Shaping an antibody to a ferredoxin surface

A lysine sits on a loop near the start of our target, offering a positive charge on an otherwise rather acidic protein. The target is the ferredoxin component of carbazole 1,9a-dioxygenase, and our binder is an antibody Fv. Every structure and outcome here is a model's prediction, plausible but unverified by experiment.

Target: MSMTKVYDINVTLDGEELHFQMNEDATNIVDAAFEAGITLPSSCRSGSCCTCRALVTEGEVVMETNMALDDDEVEEGYTLSCQARPVTGSVSLDFDAD

Starting binder: VH: EVQLVESGGGLIQPGGSLRLSCAASGLTSDINYMSWVRQAPGKGLEWVSVILSNGKIYYADSVKGRFTISRDNSKNTLYLQMNSLRAEDTAVYYCAREFRSDNSWGQGTLVTVSS VL: DIQMTQSPSSLSASVGDRVTITCQASQDISRHLNWYQQKPGKAPKLLIYDATRLQTGVPSRFSGSGSGTDFTFTISSLQPEDIATYYCQQDDKLPYTFGQGTRLEIK

Folding the sequences together gives this model.
Amino acid sequence: MSMTKVYDINVTLDGEELHFQMNEDATNIVDAAFEAGITLPSSCRSGSCCTCRALVTEGEVVMETNMALDDDEVEEGYTLSCQARPVTGSVSLDFDAD
Amino acid sequence: EVQLVESGGGLIQPGGSLRLSCAASGLTSDINYMSWVRQAPGKGLEWVSVILSNGKIYYADSVKGRFTISRDNSKNTLYLQMNSLRAEDTAVYYCAREFRSDNSWGQGTLVTVSS
Amino acid sequence: DIQMTQSPSSLSASVGDRVTITCQASQDISRHLNWYQQKPGKAPKLLIYDATRLQTGVPSRFSGSGSGTDFTFTISSLQPEDIATYYCQQDDKLPYTFGQGTRLEIK
């Protein structure tokens, strides 16, 4: 039996709509996607590049480390998905946004 | 075991201010992901505000601009500064750690706003 | 904001009865719904999270079901200590919101 909350993560990537579930103890959204069989863009995974950058279109996330996004980008709703964990039960990320 | 104890409630006239405190003990990490929830006498629960682990803050529309949530990690204490109080703010105020399965609530502190 | 509507507002039941309380969300919240128990003069206590999962230490007579917009909370065999007000709460999107509550009494 699991004692942990599960989050619903929706992703727009290359015009596709993808969905997976993420356990509250997962490290970040990119790793949770991988465990669900979904490959999201990622490179440095340290927060120093923008490869995993996505726009949060629904819900809220928090980043452990952010060295690549400026304050304006964060205020607009961008996150580094390789550093991000959900706060709200549902989160939507748009990797196709620019 | 996490324990939360609220204080600072009392009787205040409309337009007045109060500061509520929530002392936390038994935390294995810094005080984070903490919220205030209130309950008017004989009424249901109303979520008021949350402070996230990264310091980001959200408020219910009914209190925006009048209430300020803050924390002091060195004292493991959450605060709610309530300004411009109104009669409808009369309630028991709970602090809560609503972090997934780590769900803990204090016993509440009563705020009465009355002439 | 997501509105949560509970039914009934109150009910009376006998010890041993099966009790059912429903909660409806104004929009799809997946399974991001919690059930709280609040006894008079006490803080709310989380019983069920993610619509169906029992919190640690909660008796197995309590259960939850549903997803999307329609949710059900069940006590399989009512006990005297279950007298309380029960609330649903969504944590799908901020601001989190509660149902208006259901007062449960023993006949």
């Amino acid at each position: 039996m699991s004692m942990t909350k599960v989050y619903d993560i929706n992703v727009t990537l290359d015009g596709e709509e993808l969905h997976f579930q993420m356990n509250e103890d997962a490290t970040n959204i990119v790793d949770a996607a991988f465990e669900a069989g979904i490959t999201l863009p990622s490179s440095c995974r340290s927060g120093s590049c923008c490869t995993c950058r996505a726009l949060v279109t629904e819900g809220e996330v928090v980043m452990e480390t952010n060295m690549a996004l400026d304050d304006d980008e964060v205020e607009e709703g961008y996150t580094l998905s390789c550093q991000a964990r959900p706060v709200t039960g549902s989160v939507s990320l748009d990797f196709d946004a620019d | 075991e996490v324990q939360l104890v609220e204080s600072g409630g009392g009787l205040i006239q409309p337009g007045g201010s109060l500061r509520l405190s929530c002392a936390a003990s038994g935390l294995t990490s810094d005080i984070n992901y903490m919220s205030w929830v209130r309950q008017a006498p004989g009424k249901g629960l109303e979520w008021v505000s949350v402070i996230l682990s990264n310091g980001k803050i959200y408020y219910a529309d009914s209190v925006k601009g009048r209430f300020t949530i803050s924390r002091d990690n060195s004292k493991n204490t959450l605060y709610l500064q309530m300004n411009s109080l109104r009669a409808e703010d009369t309630a028991v105020y709970y602090c809560a750690r609503e972090f997934r399965s780590d769900n803990s609530w204090g016993q509440g502190t009563l705020v009465t706003v009355s002439s | 904001d997501i509105q949560m509507t509970q039914s009934p507002s109150s009910l009376s039941a006998s010890v041993g009865d099966r009790v059912t309380i429903t909660c409806q969300a104004s929009q799809d919240i997946s399974r991001h719904l919690n059930w709280y128990q609040q006894k008079p003069g006490k803080a709310p206590k989380l019983l069920i999270y993610d619509a169906t999962r029992l919190q640690t230490g909660v008796p197995s007579r309590f259960s939850g079901s549903g997803s999307g917009t329609d949710f059900t909370f069940t006590i399989s065999s009512l006990q005297p200590e279950d007298i309380a007000t029960y609330y649903c709460q969504q944590d799908d999107k901020l601001p989190y919101t509660f149902g208006q509550g259901t007062r449960l009494e023993i006949k």

Binder residues carry HC or LC, for heavy or light chain, numbered sequentially along each; bare residues belong to the target. Our lysine, K5, begins in salt bridges with LC D50 and LC D91, while the HC lies over E60, V62 and V87. We compare each candidate with the best design so far, the reference.

We begin with HC F99W and LC H32F. The phenylalanine has no steady contact; the histidine hydrogen-bonds to D8 and the G89 backbone. Were the binder to take on both, binding is predicted to improve, so this becomes the reference. The tryptophan reaches R85 and V87, and the new phenylalanine rests against Y7 and G89. Broader nonpolar contact probably helps, though the swaps share the credit.

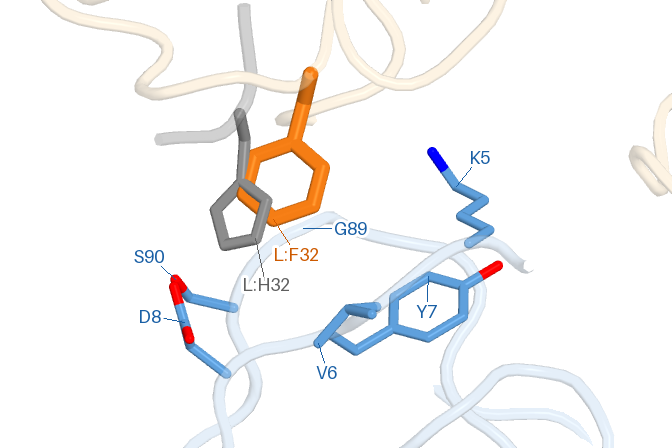
LC H32F near Y7, D8 and G89, with the old side chain gray, the new orange and target residues blue. Throughout, dashed lines are the polar contacts of just the one model drawn; the text counts only contacts that most of the models share.

Next come LC F32S and LC D50E, replacing that ring and an aspartate that grips K5 and the V6 backbone. Against the target, they make for a much worse predicted binder. The model cannot place it reliably. Serine may leave a gap, or glutamate may overshoot.

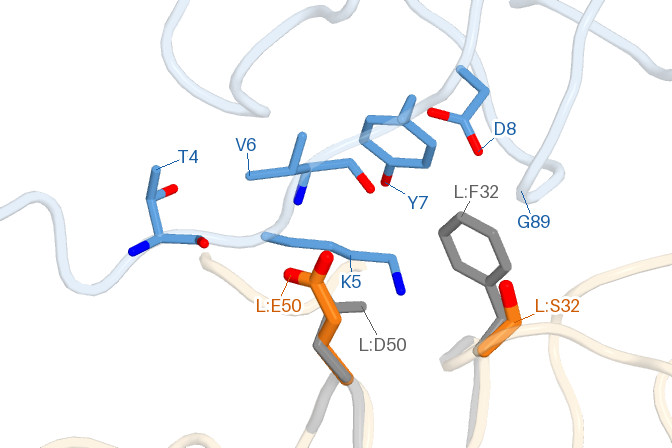
LC D50E and LC F32S laid onto the earlier pose, near K5, V6, Y7 and G89.

Now take HC G55R, HC Y58K and LC D91T. The glycine makes no lasting contact, the tyrosine hydrogen-bonds to E60, and the aspartate pairs with K5. So changed, the binder is expected to bind far less readily. The arginine and lysine form salt bridges with D71 and E60, but threonine holds only the G89 backbone. New charge pairs apparently cannot offset the losses, including that bridge to K5.

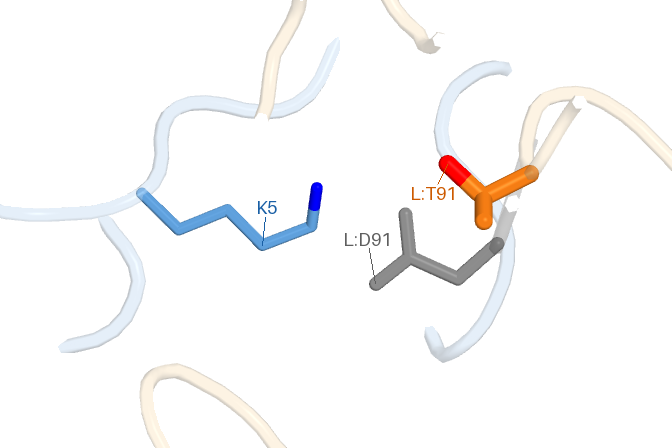
LC D91T beside K5.

LC K93S replaces a lysine that only grazes T88. We examine binding, and the prediction is a large loss relative to the reference. No dependable pose emerges, and the contacts don't explain why.

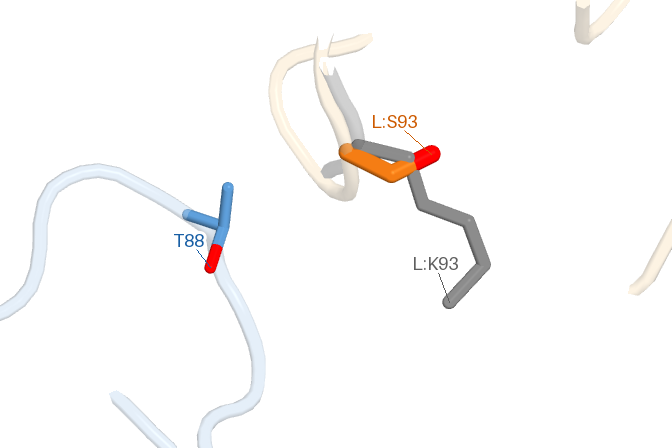
LC K93S beside T88.

HC W99H shrinks the ring lying against R85 and V87. Regarding the target, this candidate is modelled as a worse binder than the reference. Histidine hydrogen-bonds to Y7 but gives up both contacts, suggesting that this spot rewards a broad ring.

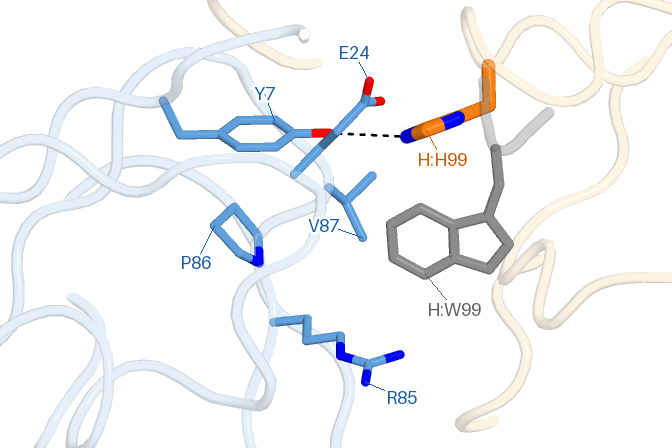
HC W99H among Y7, R85 and V87.

Consider LC D92N with LC L94N. The aspartate bonds to G89 backbone to backbone, and the leucine leans on E60 and T88. With these swaps, the computed result would be a loss of binding. The pose changes; LC N92 still holds G89, but LC N94 has no steady partner. Losing the leucine's nonpolar contact may contribute.

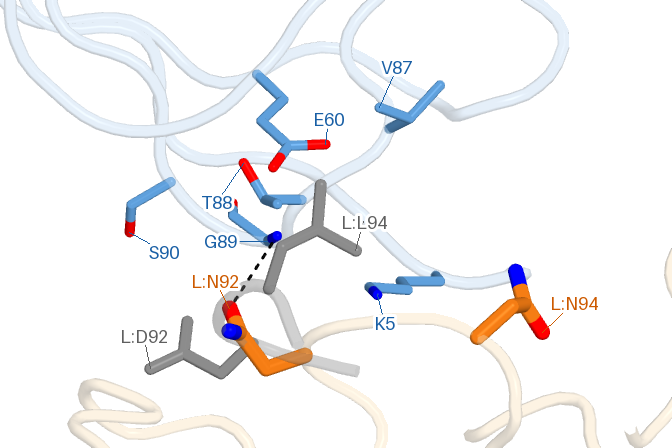
LC D92N and LC L94N near E60, T88 and G89.

LC Y49N and LC L94I alter that same leucine and a framework tyrosine that covers T4 and K5 and bonds to the M3 backbone. Together they make for a far worse predicted binder, with no trustworthy pose. Asparagine may be too short, or isoleucine wrongly branched.

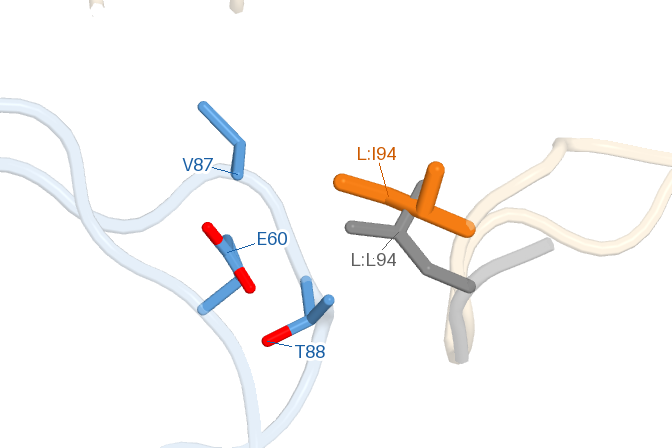
LC L94I near E60, V87 and T88.

HC S101T adds a methyl group to a serine that has a backbone hydrogen bond with E24. The binder is now predicted to bind more readily, and becomes the reference. Threonine keeps that bond, adds another and nestles against E24, although HC R100 loses its salt bridge there. The branch plausibly steadies the hydroxyl.

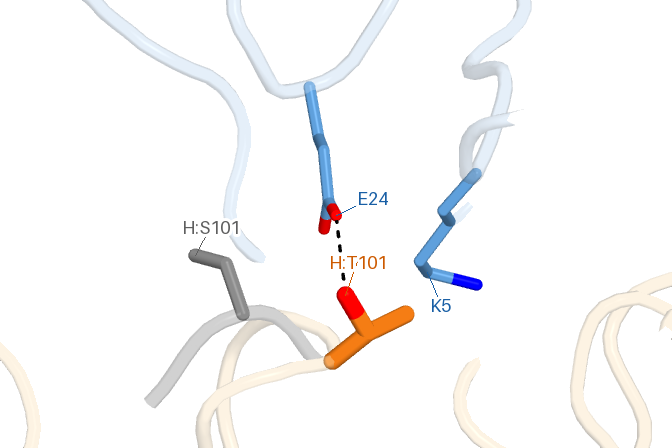
HC S101T near K5 and E24, with the old binder laid onto the new pose.

Then we have LC L94Q and LC Y96V. The leucine touches E60 and T88; the tyrosine hydrogen-bonds to the V87 backbone. When we examine binding, the model predicts a steep drop from the reference. The pose is uncertain, but less nonpolar bulk facing this loop could be responsible.

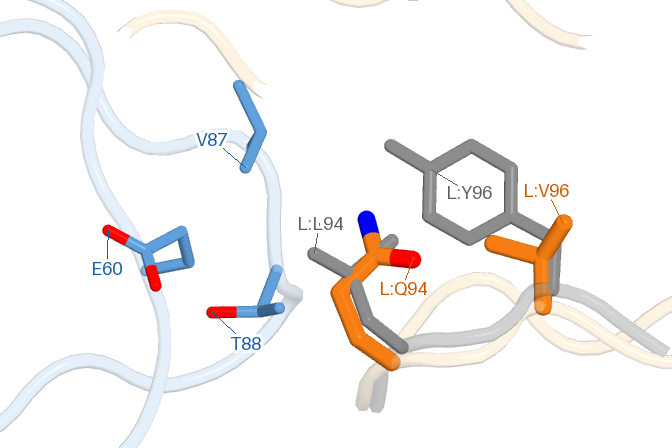
LC L94Q and LC Y96V laid onto the earlier pose, near E60, V87 and T88.

HC S29I changes a serine with no steady contact, and LC D50W changes the aspartate holding K5 and V6. This candidate is computed to be a much worse binder than the reference, and finds no convincing pose. A bulky neutral ring replacing the lysine's partner is the likelier cause.

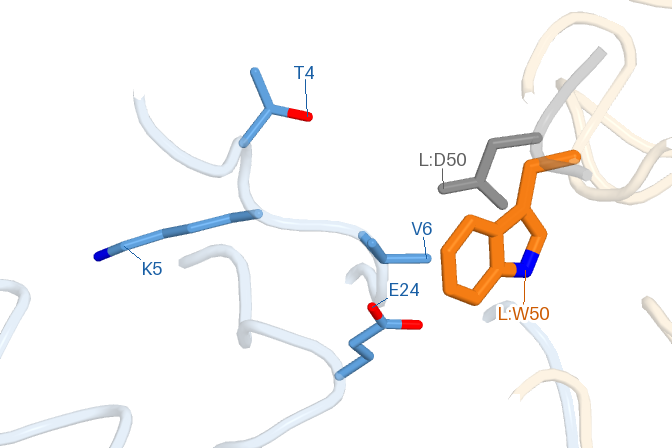
LC D50W near T4, K5 and V6.

Now for HC R100G and LC Y96F. The arginine bonds to the E24 backbone but sits near the like-charged R85; the tyrosine bonds to the V87 backbone. Were the binder to adopt both, we would expect improved binding, and both carry forward. Glycine merely brushes K5, Y7 and E24, while phenylalanine settles against V87 and T88. Relieved repulsion, a snugger ring, or both could explain it.

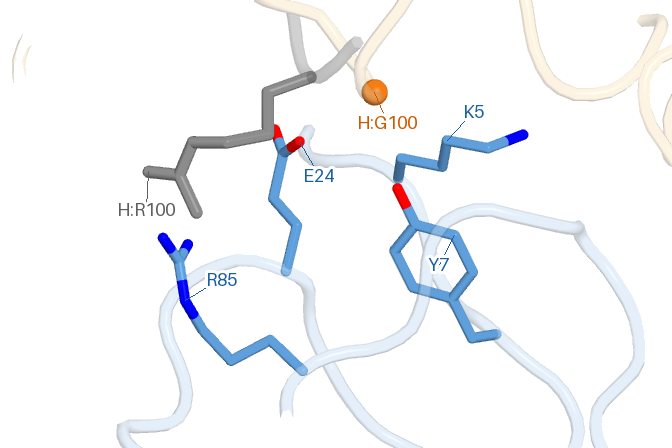
HC R100G among K5, Y7, E24 and R85.

HC N54S shortens an asparagine touching V74, and LC D50T again replaces the aspartate at K5 and V6. Against the target, the pair makes for a far weaker binder in the model. Both new residues barely reach the target. The missing salt bridge and V6 hydrogen bond probably matter most.

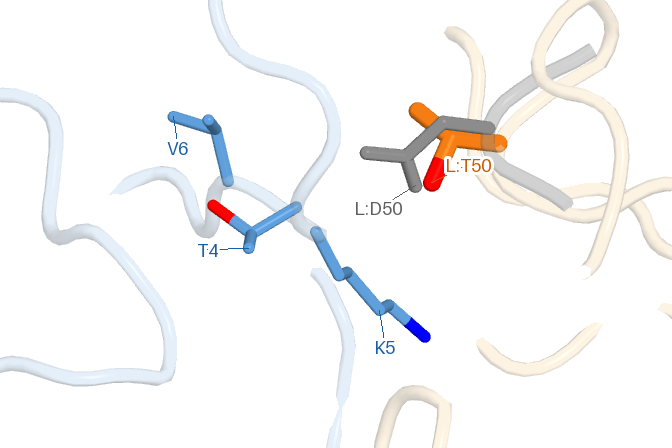
LC D50T near T4, K5 and V6.

Here are HC Y33F, HC K56P and LC R53N. The tyrosine rests on V87, the lysine forms a salt bridge with E60, and the arginine skims S2 and M3. The binder is now expected to bind more readily, giving us a new reference. Phenylalanine keeps V87, proline lies against E60, and asparagine meets M3. HC N54 also gains a bond to the M63 backbone, perhaps because proline reshapes its loop, though no swap is isolated.

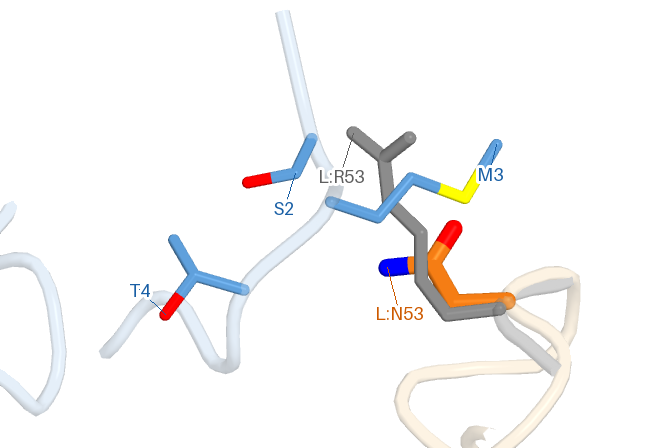
LC R53N near S2, M3 and T4.

HC G55F and HC Y58I replace a glycine just grazing V74 and the tyrosine bonded to E60. For binding, the prediction is rough parity, so the reference stays. Phenylalanine reaches D71, V74 and E75, but isoleucine loses E60 and HC N54 releases M63. Gains and losses seem to cancel.

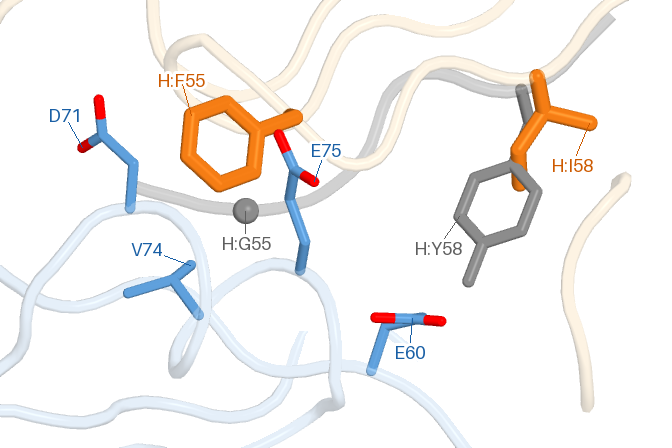
HC G55F and HC Y58I near E60, D71, V74 and E75.

Take LC R31W with LC D92Y. The arginine pairs with D8 and bonds to the V6 backbone; the aspartate hydrogen-bonds to G89 and S90. This candidate is predicted to bind far worse than the reference. Tryptophan only brushes M3 and V6, while tyrosine lies along G89 and S90, bonding through its backbone alone. Lost polar side-chain contacts are the likely cost.

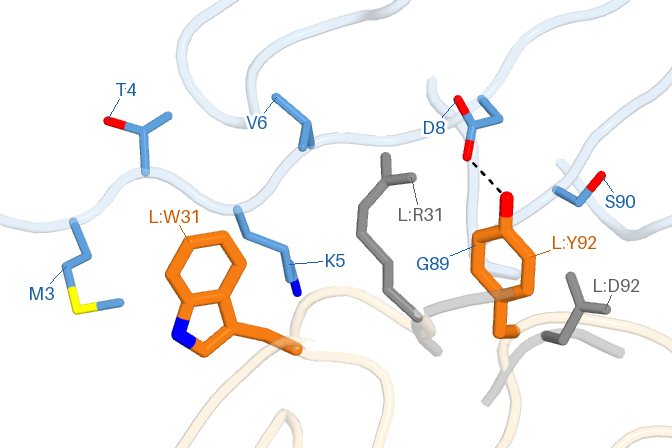
LC D92Y and LC R31W near V6, D8, G89 and S90.

LC N53R restores arginine in place of the asparagine against M3, and LC D92Y again replaces the aspartate at G89 and S90. With both, the predicted result would be a large loss of binding. Arginine pairs with E24 and tyrosine bonds to D8, but the pose shifts, bringing LC D50 near the like-charged E24 and parting HC W99 from R85. The tyrosine, common to two heavy losses, is suspect, though never tested alone.

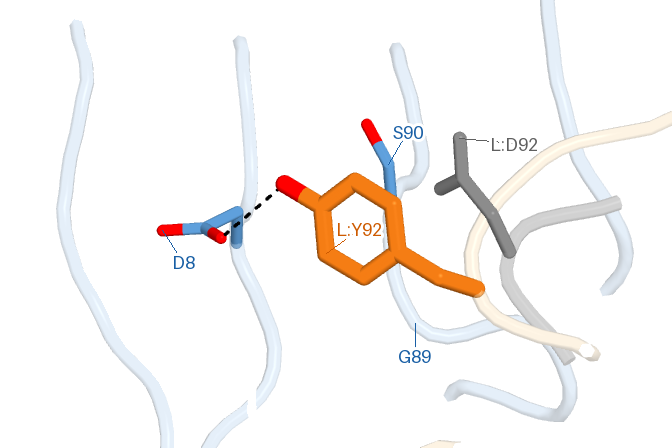
LC D92Y near D8, G89 and S90.

Our best design therefore carries HC Y33F, HC K56P, HC F99W, HC R100G and HC S101T, with LC H32F, LC R53N and LC Y96F. Its predicted binding is far better than at the start, and the model is confident of its interface.

Final binder: VH: EVQLVESGGGLIQPGGSLRLSCAASGLTSDINFMSWVRQAPGKGLEWVSVILSNGPIYYADSVKGRFTISRDNSKNTLYLQMNSLRAEDTAVYYCAREWGTDNSWGQGTLVTVSS VL: DIQMTQSPSSLSASVGDRVTITCQASQDISRFLNWYQQKPGKAPKLLIYDATNLQTGVPSRFSGSGSGTDFTFTISSLQPEDIATYYCQQDDKLPFTFGQGTRLEIK

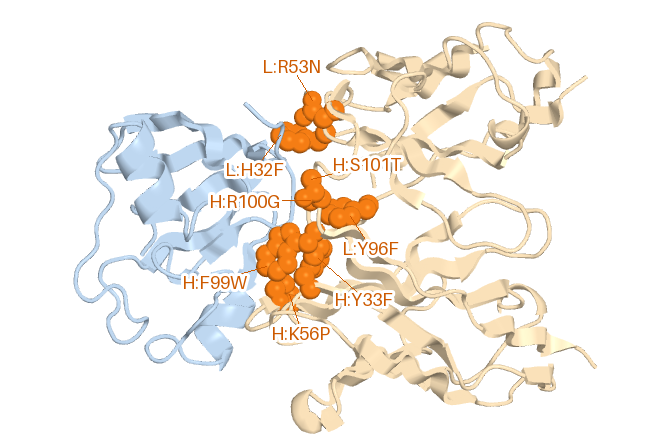
The final complex, target pale blue and binder pale orange, with changed side chains as orange spheres.

So what does this target want? The predictions favor short acids at LC D50 and LC D91 around K5, with LC Y49 alongside, LC R31 facing D8, and LC D92 facing S90. They favor aromatic rings at HC W99, HC F33, LC F32 and LC F96, covering R85, V87, T88, G89 and Y7, and leucine at LC L94. E24 suits the small, branched hydroxyl side chain of HC T101, while E60 is served by HC Y58 and HC P56.

Remembering that most swaps travel in company, the predictions argue against trading those charged LC residues for bulky rings, shrinking the aromatics, placing positive charge near R85, or replacing LC K93 with serine. And an extra salt bridge, in these models, is no guarantee of a better binder.